The starting design is an antibody Fv, a paired VH and VL, set against a toxin of the PemK/MazF family from Enterobacterales, the toxin half of a type II toxin-antitoxin system. The structures described here are computed models, and whether a mutation helped, hurt or made no difference to binding was also judged by computation; nothing was measured.

Target sequence: MPPKKGTSKFKRGQIWNIDLSPTRGHEIRTGVKDNTRPCLILSPSNVNNIGMVFIAPITQGASDIASEEGFLVTLSGAGTKTAGKIVLNQSRFLDIKDRVSSSSPVEKVDNYIVEECLGKLNAILDLELEEED

Starting design, VH then VL: VH: DVQLQESGPSLVKPSQTLSLTCSVTGDTISSRIWSWIRKFPGNRLEYMGYVDGLGNTLYNPSLKSRISITRDTSKNQYYLDLNSVTTEDTATYYCANKQLNYWGQGTLVTVSA VL: DIVLTQSPATLSVTPGNSVSLSCRASQSILNIIHWYQQKSHESPRLLIKYGNRLQSGIPSRFRGRGRGTRFRLSINSVETEDFGMYFCQQDYSTPPTFGGGTKLEIK

The two are predicted to dock like this:
């Protein structure tokens, strides 16, 4: 059984700078040794409290992705401190406790941004298997 | 709650610029992304473009050289300018947020000599 | 641009019966499709996002389904307030595009 961690400081909708090293293949990278970049937390508190947190990285580089625009959610100009695009097909679970250097998040985004991300993730993952006629 | 209201002329002559204002209440325009949509006679809807909280825009390529969307954060308003209009630009014009779940009531603009 | 084709153009129904409206995309858009209702003299009203996510305040008789290129909006036991225009809209690729609409009218 995984250890019970109580209440995690990591909450859905928060942006943290997270070290994604090491990276391989088509995984998003900064081009520096410490591949730290802003990431949006998408998993709810009951998941985060167990220790693994589902995150989506944020990029300002369009060439970092060859993917469909349906995998992206724009943050630039949406009232956030963080600029760029959330790259949903680069989402992953990580144990982020030792991958953050700050004690607090960069910010928490409005719920509508989270809702857009979750809707596109649902589309990417085809979570509604009964949608076939 | 967020409310949007279009204002501007209901009649514009061909070759002129169509200019509309969207007044937003219940939210600060600099914190959101705001759109213009139009509905032609015959019920065809066209997404025209948006302006974001930093003033950046995305325009429908079909309108590219004719459209300008701007904003004035001190008045909590954003604007549509459509240059060189023809009778084919006759439509009901709507302002809306990016998610398209808040819409203005629409304003009919007729382009006629 | 991604073309959305809605059919039929007009659908006549007696209240209490069920209907299904079709939307076909010119290429795959996954489930990234939204449905709107527009009644006479009103603005469009968002019903469903992402193929099947019913929006707050929308009655459960509305149901969306489909993936890829073929999508449907179903209304179970149509009520008198349901008559009006229905539009599908893709949000997969810029620019967003709308279908030509289906008019739902009383038989």
């Amino acid at each position: 059984m995984p250890p019970k961690k109580g209440t995690s400081k990591f909450k859905r909708g928060q942006i943290w700078n997270i070290d994604l090293s090491p990276t391989r293949g088509h995984e998003i990278r900064t081009g520096v040794k410490d591949n730290t970049r802003p990431c949006l937390i998408l998993s709810p508190s009951n998941v985060n409290n167990i220790g693994m947190v589902f995150i989506a990285p944020i990029t300002q580089g369009a060439s970092d992705i060859a993917s469909e625009e349906g995998f992206l959610v724009t943050l630039s100009g949406a009232g956030t401190k963080t600029a760029g695009k959330i790259v949903l097909n680069q989402s992953r679970f990580l144990d982020i406790k030792d991958r953050v250097s700050s004690s607090s998040p960069v910010e928490k985004v409005d719920n509508y941004i989270v809702e857009e991300c979750l809707g596109k993730l649902n589309a990417i993952l085809d979570l509604e298997l009964e949608e076939e006629d | 709650d967020v409310q949007l209201q279009e204002s501007g002329p209901s009649l514009v002559k061909p070759s002129q610029t169509l200019s509309l204002t969207c007044s937003v209440t219940g939210d600060t325009i600099s914190s959101r992304i705001w759109s213009w949509i139009r509905k032609f006679p015959g019920n065809r809807l066209e997404y025209m473009g948006y302006v974001d909280g930093l003033g950046n825009t995305l325009y429908n390529p079909s309108l590219k050289s004719r459209i300008s969307i701007t904003r004035d954060t001190s008045k909590n308003q954003y604007y549509l300018d459509l240059n060189s209009v023809t009778t084919e630009d006759t439509a009901t014009y709507y302002c809306a947020n990016k998610q398209l779940n808040y819409w203005g009531q629409g304003t009919l603009v007729t382009v006629s000599a | 641009d991604i073309v959305l084709t809605q059919s039929p153009a007009t659908l006549s129904v007696t209240p209490g019966n069920s209907v299904s409206l079709s939307c076909r995309a010119s290429q795959s858009i996954l489930n990234i499709i939204h449905w709107y209702q527009q009644k006479s003299h009103e603005s469009p009203r968002l019903l469903i996002k992402y193929g099947n996510r019913l929006q707050s305040g929308i009655p459960s008789r509305f149901r969306g389904r489909g993936r890829g290129t073929r999508f449907r909006l179903s209304i179970n036991s149509v009520e008198t307030e349901d008559f009006g225009m229905y539009f599908c809209q893709q949000d997969y690729s810029t620019p967003p595009t709308f279908g030509g609409g289906t008019k739902l009218e009383i038989k």

Residues are numbered straight along each chain as shown, not by an antibody numbering scheme.

In the starting model, VH sits over a target loop running through Ser76, Gly77, Ala78 and Gly79, and reaches the nearby Asp110 and Tyr112. In CDR-H1, VH Arg32 forms a salt bridge with target Asp110 and lies against Tyr112, while VH Ile33 rests on Ala78. In CDR-H2, VH Asp52 and Leu54 touch Gly77, and VH Gly53 hydrogen-bonds to Gly77, backbone to backbone. VH Gln99, in CDR-H3, lies against Tyr112.

VL covers a mostly helical surface. VL Leu30, Asn31 and Ile32 (CDR-L1) gather around target Ala123, with Ile32 also reaching Gly70. VL Tyr50 (CDR-L2) covers Gly119 and Lys120, and VL Asn52 touches Glu128. In CDR-L3, VL Tyr92 contacts Glu68 and Gly70 and shares a backbone hydrogen bond with Gly70, while VL Asp91 lies near Glu116, a residue of the same charge. Framework arginines on VL add salt bridges: Arg67 with Asp126, and Arg65 and Arg72 with Asp133.

### Trial 1: VH R32Y

VH R32Y, binder against the target: a predicted regression from the working design, which stayed as it was. VH Arg32 had paired its positive charge with target Asp110 while lying against Tyr112. The model gave no dependable placement for the tyrosine, so its contacts can't be read. The likely reason for the loss is charge: tyrosine is aromatic and could still suit Tyr112, but it can't form a salt bridge with Asp110.

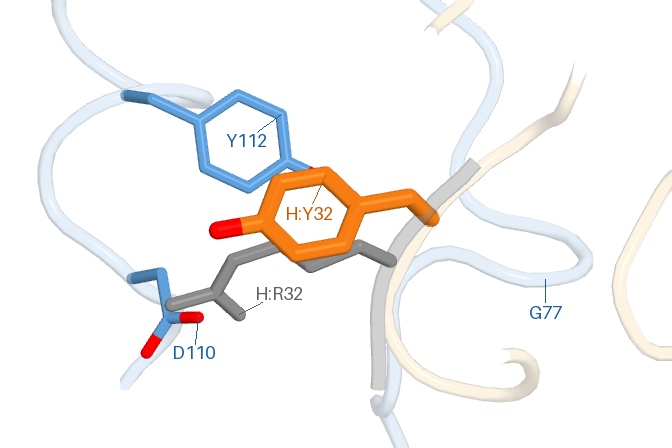
VH R32Y near target Gly77, Asp110 and Tyr112, with the old side chain in gray, the new one in orange and the target's residues in blue. In every panel, a dashed line is a polar contact in that particular model; the discussion ignores those that don't recur across predictions.

### Trial 2: VL Y50E

Following VL Y50E, the complex with the target was predicted to be less stable, and the mutation was dropped. VL Tyr50 in CDR-L2 had spread over target Gly119 and Lys120. Glutamate might in principle have paired with Lys120, but the variant was not modelled confidently enough to show whether it did. The loss of the broad aromatic surface probably mattered more than any new charge pairing.

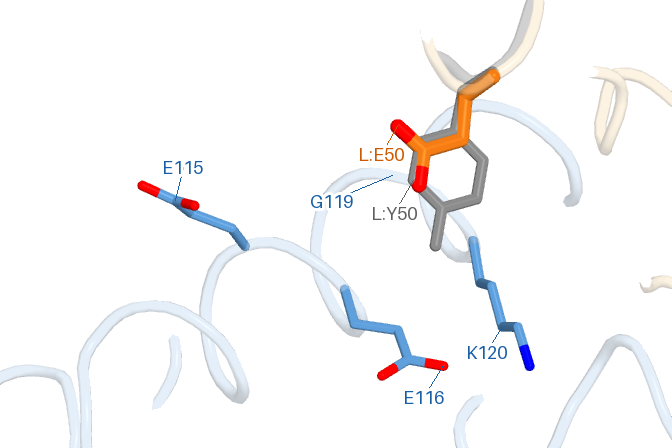
VL Y50E, laid onto the earlier design's pose, near target Glu115, Glu116, Gly119 and Lys120.

### Trial 3: VH G53F

Following VH G53F, binding to the target was predicted to be reduced, so the glycine was kept. VH Gly53 in CDR-H2 met target Gly77 through a hydrogen bond between the two backbones. No reliable position was found for the phenylalanine. Glycine has no side chain, and a plausible reading is that a large ring has no room where the two backbones come this close.

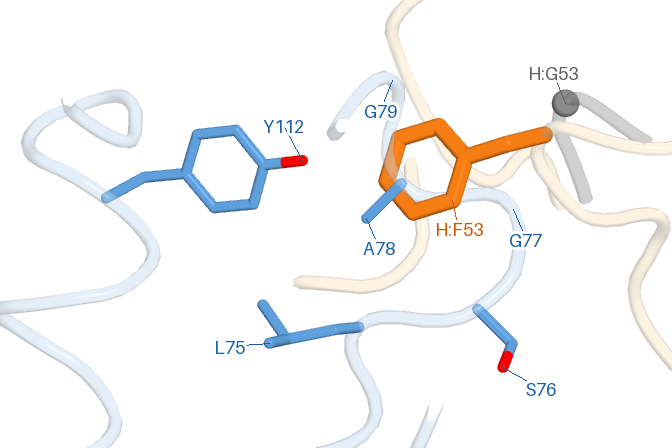
VH G53F, laid onto the earlier design's pose, near target Leu75, Ser76, Gly77, Ala78, Gly79 and Tyr112.

### Trial 4: VH I33T

VH I33T, binder against the target: a predicted regression from the working design, which again went forward unchanged. VH Ile33 in CDR-H1 had made a nonpolar contact with target Ala78. The new contacts could not be modelled with confidence. Threonine is smaller and more polar, so it probably gives a poorer match to the alanine.

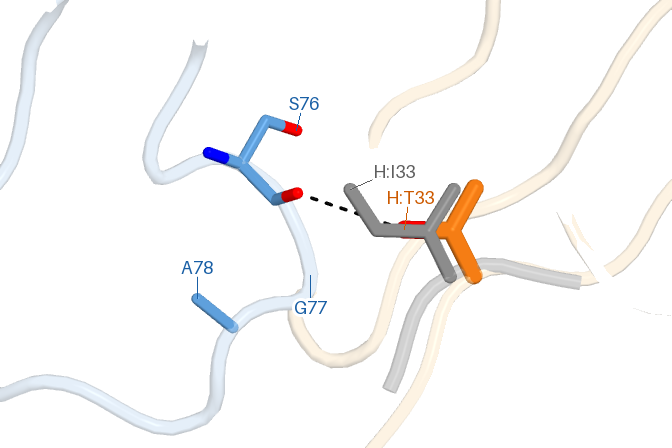
VH I33T near target Ser76, Gly77 and Ala78.

### Trial 5: VH S31T

Following VH S31T, the complex with the target was predicted to be about equally stable, and the mutation was not carried forward. VH Ser31, also in CDR-H1, had only slight contact with target Ala78, Gly79 and Tyr112. The threonine settled more firmly against Gly79. One extra methyl group at the edge of the loop is a small change, which may be why the prediction hardly moved.

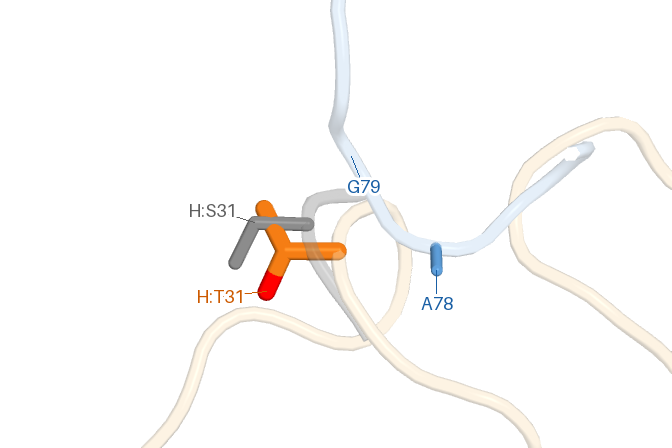
VH S31T near target Ala78 and Gly79.

### Trial 6: VH Q99F

Following VH Q99F, binding to the target was predicted to be reduced, and the glutamine stayed. VH Gln99 in CDR-H3 had lain against target Tyr112. Phenylalanine might have been expected to suit an aromatic neighbor, yet the model could not settle on a position for it. The known contacts don't explain the result; the loss of glutamine's polar group is one possibility.

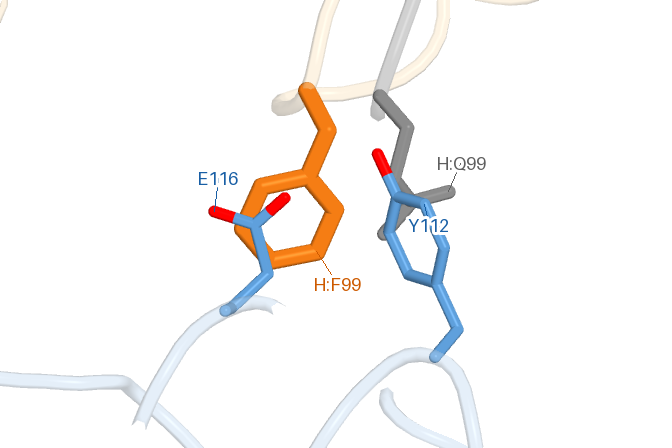
VH Q99F near target Tyr112 and Glu116.

### Trial 7: VL D91E

VL D91E, binder against the target: a predicted improvement on the working design, and the mutation was carried forward. VL Asp91 in CDR-L3 had sat close to target Glu116, negative beside negative. Glutamate has the same charge on a side chain one carbon longer, and in the model it formed a salt bridge with Lys120. It still lay near another acid, Glu69. The extra reach toward a positive partner is the likely source of the gain.

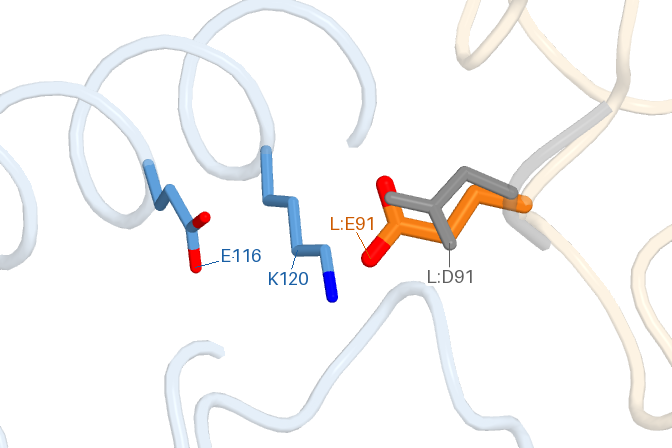
VL D91E near target Glu116 and Lys120.

### Trial 8: VH Q99Y with VL I32H/N52R/Y92Q

Following VH Q99Y with VL I32H/N52R/Y92Q, the complex with the target was predicted to be far less stable, and all four mutations were dropped. In the working design, VH Gln99 touched target Tyr112 and hydrogen-bonded to Glu116. VL Ile32 lay against Gly70 and Ala123, VL Asn52 hydrogen-bonded to Glu128, and VL Tyr92 touched Glu68 while its backbone bonded to those of Glu69 and Gly70. None of the four replacements could be placed with confidence. Swapping nonpolar Ile32 and aromatic Tyr92 for more polar side chains may have weakened the VL contact, but the trial can't divide the blame.

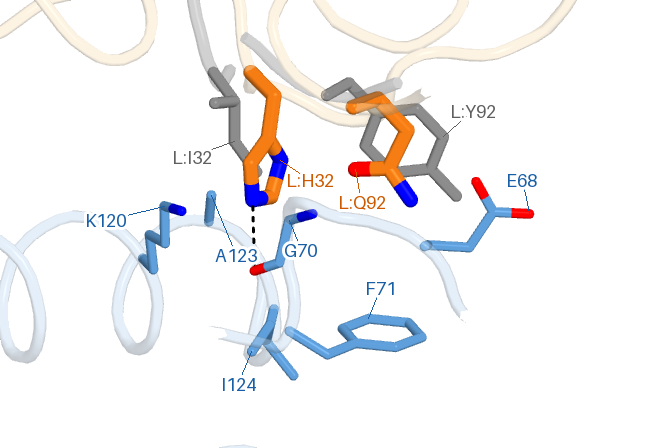
VL Y92Q and I32H near target Glu68, Gly70, Phe71, Lys120, Ala123 and Ile124.

### Trial 9: VL N31S

Following VL N31S, binding to the target was predicted to be enhanced, and the serine joined glutamate 91 in the working design. VL Asn31 in CDR-L1 had rested on target Ala123, and the smaller serine made only slight contact there. Its neighbor VL Leu30, however, gained a contact with Ile124. A smaller residue at 31 may let the leucine settle better against this nonpolar patch.

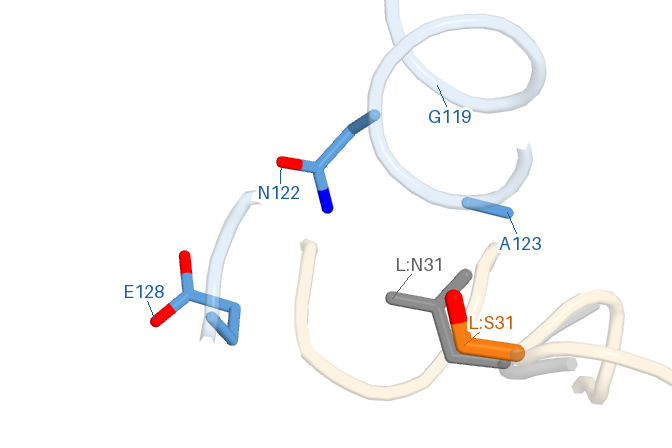
VL N31S near target Gly119, Asn122, Ala123 and Glu128.

### Trial 10: VH I33W

VH I33W, binder against the target: a large predicted regression from the working design, which kept its isoleucine. VH Ile33 had touched target Gly77 and Ala78. The tryptophan touched more: Thr74, Ser76, Ala78, Tyr112 and Ile113, with a hydrogen bond to the backbone of Ser76. VH Asp52 also gained contact with Ser76, including a hydrogen bond. Across the interface, though, the salt bridge between VL Glu91 and Lys120 disappeared. Perhaps so large a side chain shifts the fit elsewhere; in any case, more local contact did not mean better predicted binding.

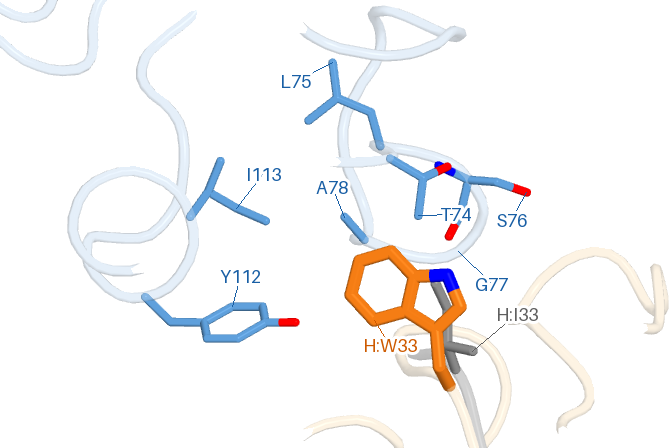
VH I33W near target Thr74, Leu75, Ser76, Gly77, Ala78, Tyr112 and Ile113.

### Trial 11: VH S31K

Following VH S31K, the complex with the target was predicted to be about as stable as before, and the mutation was not adopted. VH Ser31 was held to target Gly79 by a hydrogen bond between backbones, and the lysine kept it. Since that bond doesn't depend on the side chain, the near-neutral result makes sense.

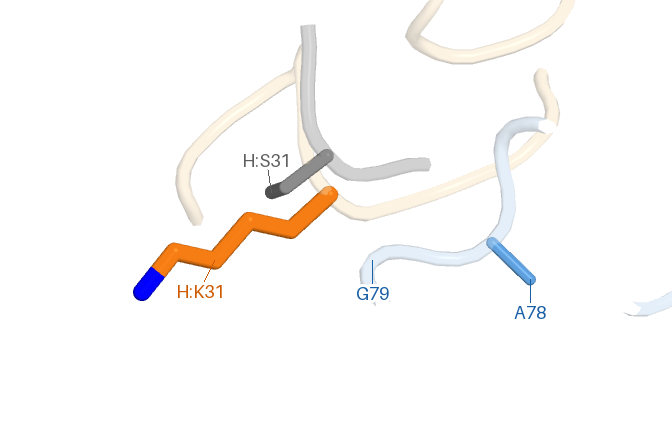
VH S31K near target Ala78 and Gly79.

### Trial 12: VH T28I/S31K/L54N with VL N52R

Following VH T28I/S31K/L54N with VL N52R, binding to the target was predicted to be enhanced, and all four mutations entered the working design. VH residue 28 had no steady contact with the target before or after. VH Lys31 kept the backbone bond to Gly79, and had been close to neutral when tried alone on this same background. VH Asn54 touched Ser76 and Gly77 only slightly, where Leu54 had rested on Gly77. The clearest new contact was at VL 52: asparagine had hydrogen-bonded to Glu128, while arginine formed salt bridges with both Glu128 and Glu130. VL Leu30 also gained contact with Phe71. Arginine's charge opposite two acids is the likeliest contributor, though the mutations came together and its share is unproven.

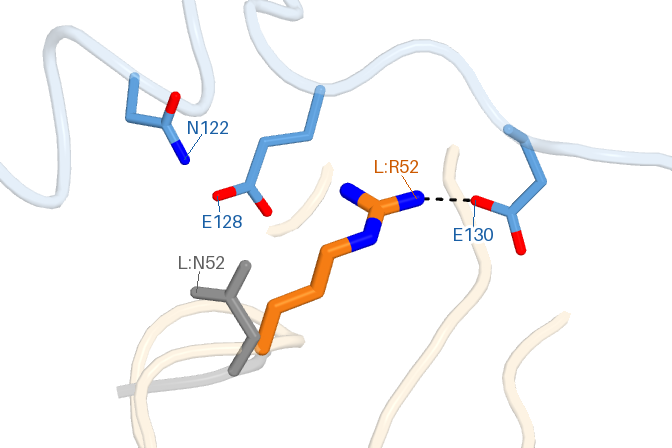
VL N52R near target Asn122, Glu128 and Glu130.

### Trial 13: VH K31R/I33R with VL L30R/T94V

VH K31R/I33R with VL L30R/T94V, binder against the target: a large predicted regression from the working design, and none of the four was kept. VH Lys31 had its backbone bond to target Gly79, and VH Ile33 lay on Gly77 and Ala78. VL Leu30 rested on Phe71, Ala123 and Ile124, while VL Thr94 only grazed Glu69. No dependable contacts could be read for the replacements. Putting charged arginines in place of two nonpolar residues, VH Ile33 and VL Leu30, is a likely cause, but the trial doesn't separate them.

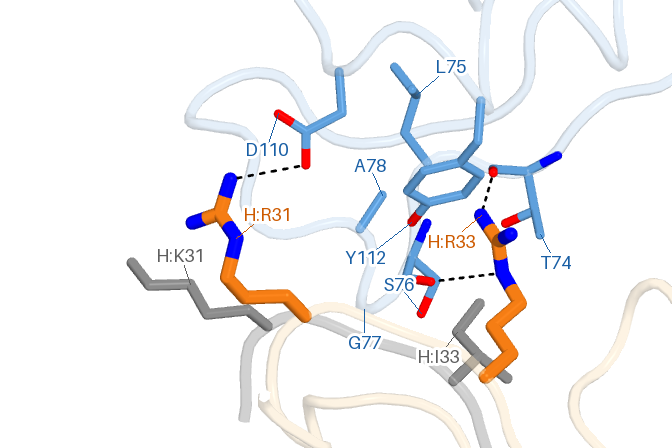
VH I33R and K31R near target Thr74, Leu75, Ser76, Gly77, Ala78, Asp110 and Tyr112.

### Trial 14: VH R32V/I33D/Q99E with VL S31V

Following VH R32V/I33D/Q99E with VL S31V, the complex with the target was predicted to be far less stable, and the working design stood. VH Arg32 had its salt bridge with target Asp110, VH Ile33 its contacts with Gly77 and Ala78, and VH Gln99 its contact with Tyr112; VL Ser31 met Ala123 only lightly. The new side chains could not be placed reliably. Valine can't replace arginine's charge opposite Asp110, which probably contributed, but no single mutation can be held responsible.

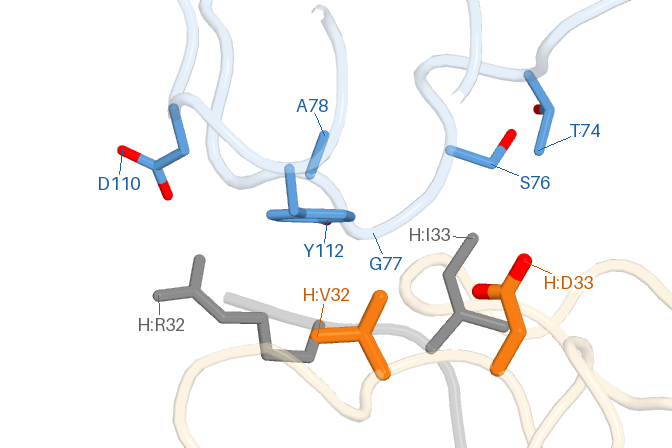
VH R32V and I33D near target Thr74, Ser76, Gly77, Ala78, Asp110 and Tyr112.

### The final design

The best design overall is the one from trial 12. It carries VH T28I/S31K/L54N and VL N31S/N52R/D91E, and its predicted binding is far better than the starting design's. Confidence in its modelled interface is moderate.

Final design, VH then VL: VH: DVQLQESGPSLVKPSQTLSLTCSVTGDIISKRIWSWIRKFPGNRLEYMGYVDGNGNTLYNPSLKSRISITRDTSKNQYYLDLNSVTTEDTATYYCANKQLNYWGQGTLVTVSA VL: DIVLTQSPATLSVTPGNSVSLSCRASQSILSIIHWYQQKSHESPRLLIKYGRRLQSGIPSRFRGRGRGTRFRLSINSVETEDFGMYFCQQEYSTPPTFGGGTKLEIK

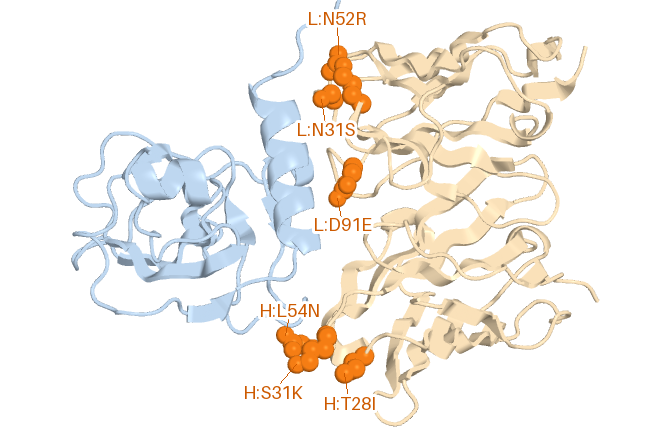
The whole final complex, with the target in pale blue, the binder in pale orange and the side chains that differ from the start as orange spheres.

### What this target wants from a binder

On the VH side, the predictions favor a compact nonpolar residue at 33, against target Gly77 and Ala78. Threonine and tryptophan each did worse there alone, and arginine and aspartate appeared only in combinations that failed. They favor arginine at 32, opposite Asp110, and glycine at 53, where backbones meet. Glutamine at 99 is the safest choice near Tyr112: phenylalanine did worse alone, while tyrosine and glutamate were tried only in failed groups. Position 31 looks tolerant, since threonine and lysine each changed little.

On the VL side, the predictions favor matching charge to charge. Glutamate at 91 reaches Lys120, and arginine at 52 suits Glu128 and Glu130, though that arginine also appeared in a failed group and was never tested alone. Tyrosine at 50 is favored over glutamate for covering Gly119 and Lys120. Small serine at 31 helped, and nonpolar Leu30 and Ile32 suit the patch around Ala123, as does Tyr92 beside Glu68 and Phe71, though changes at those three positions were tried only in groups.

What the predictions warn against is bulk where the chains run close, the loss of a charge that already has a partner, and charged side chains over the nonpolar patches. They also suggest not judging a mutation by how much it touches: the tryptophan at VH 33 gained contacts and still fared far worse.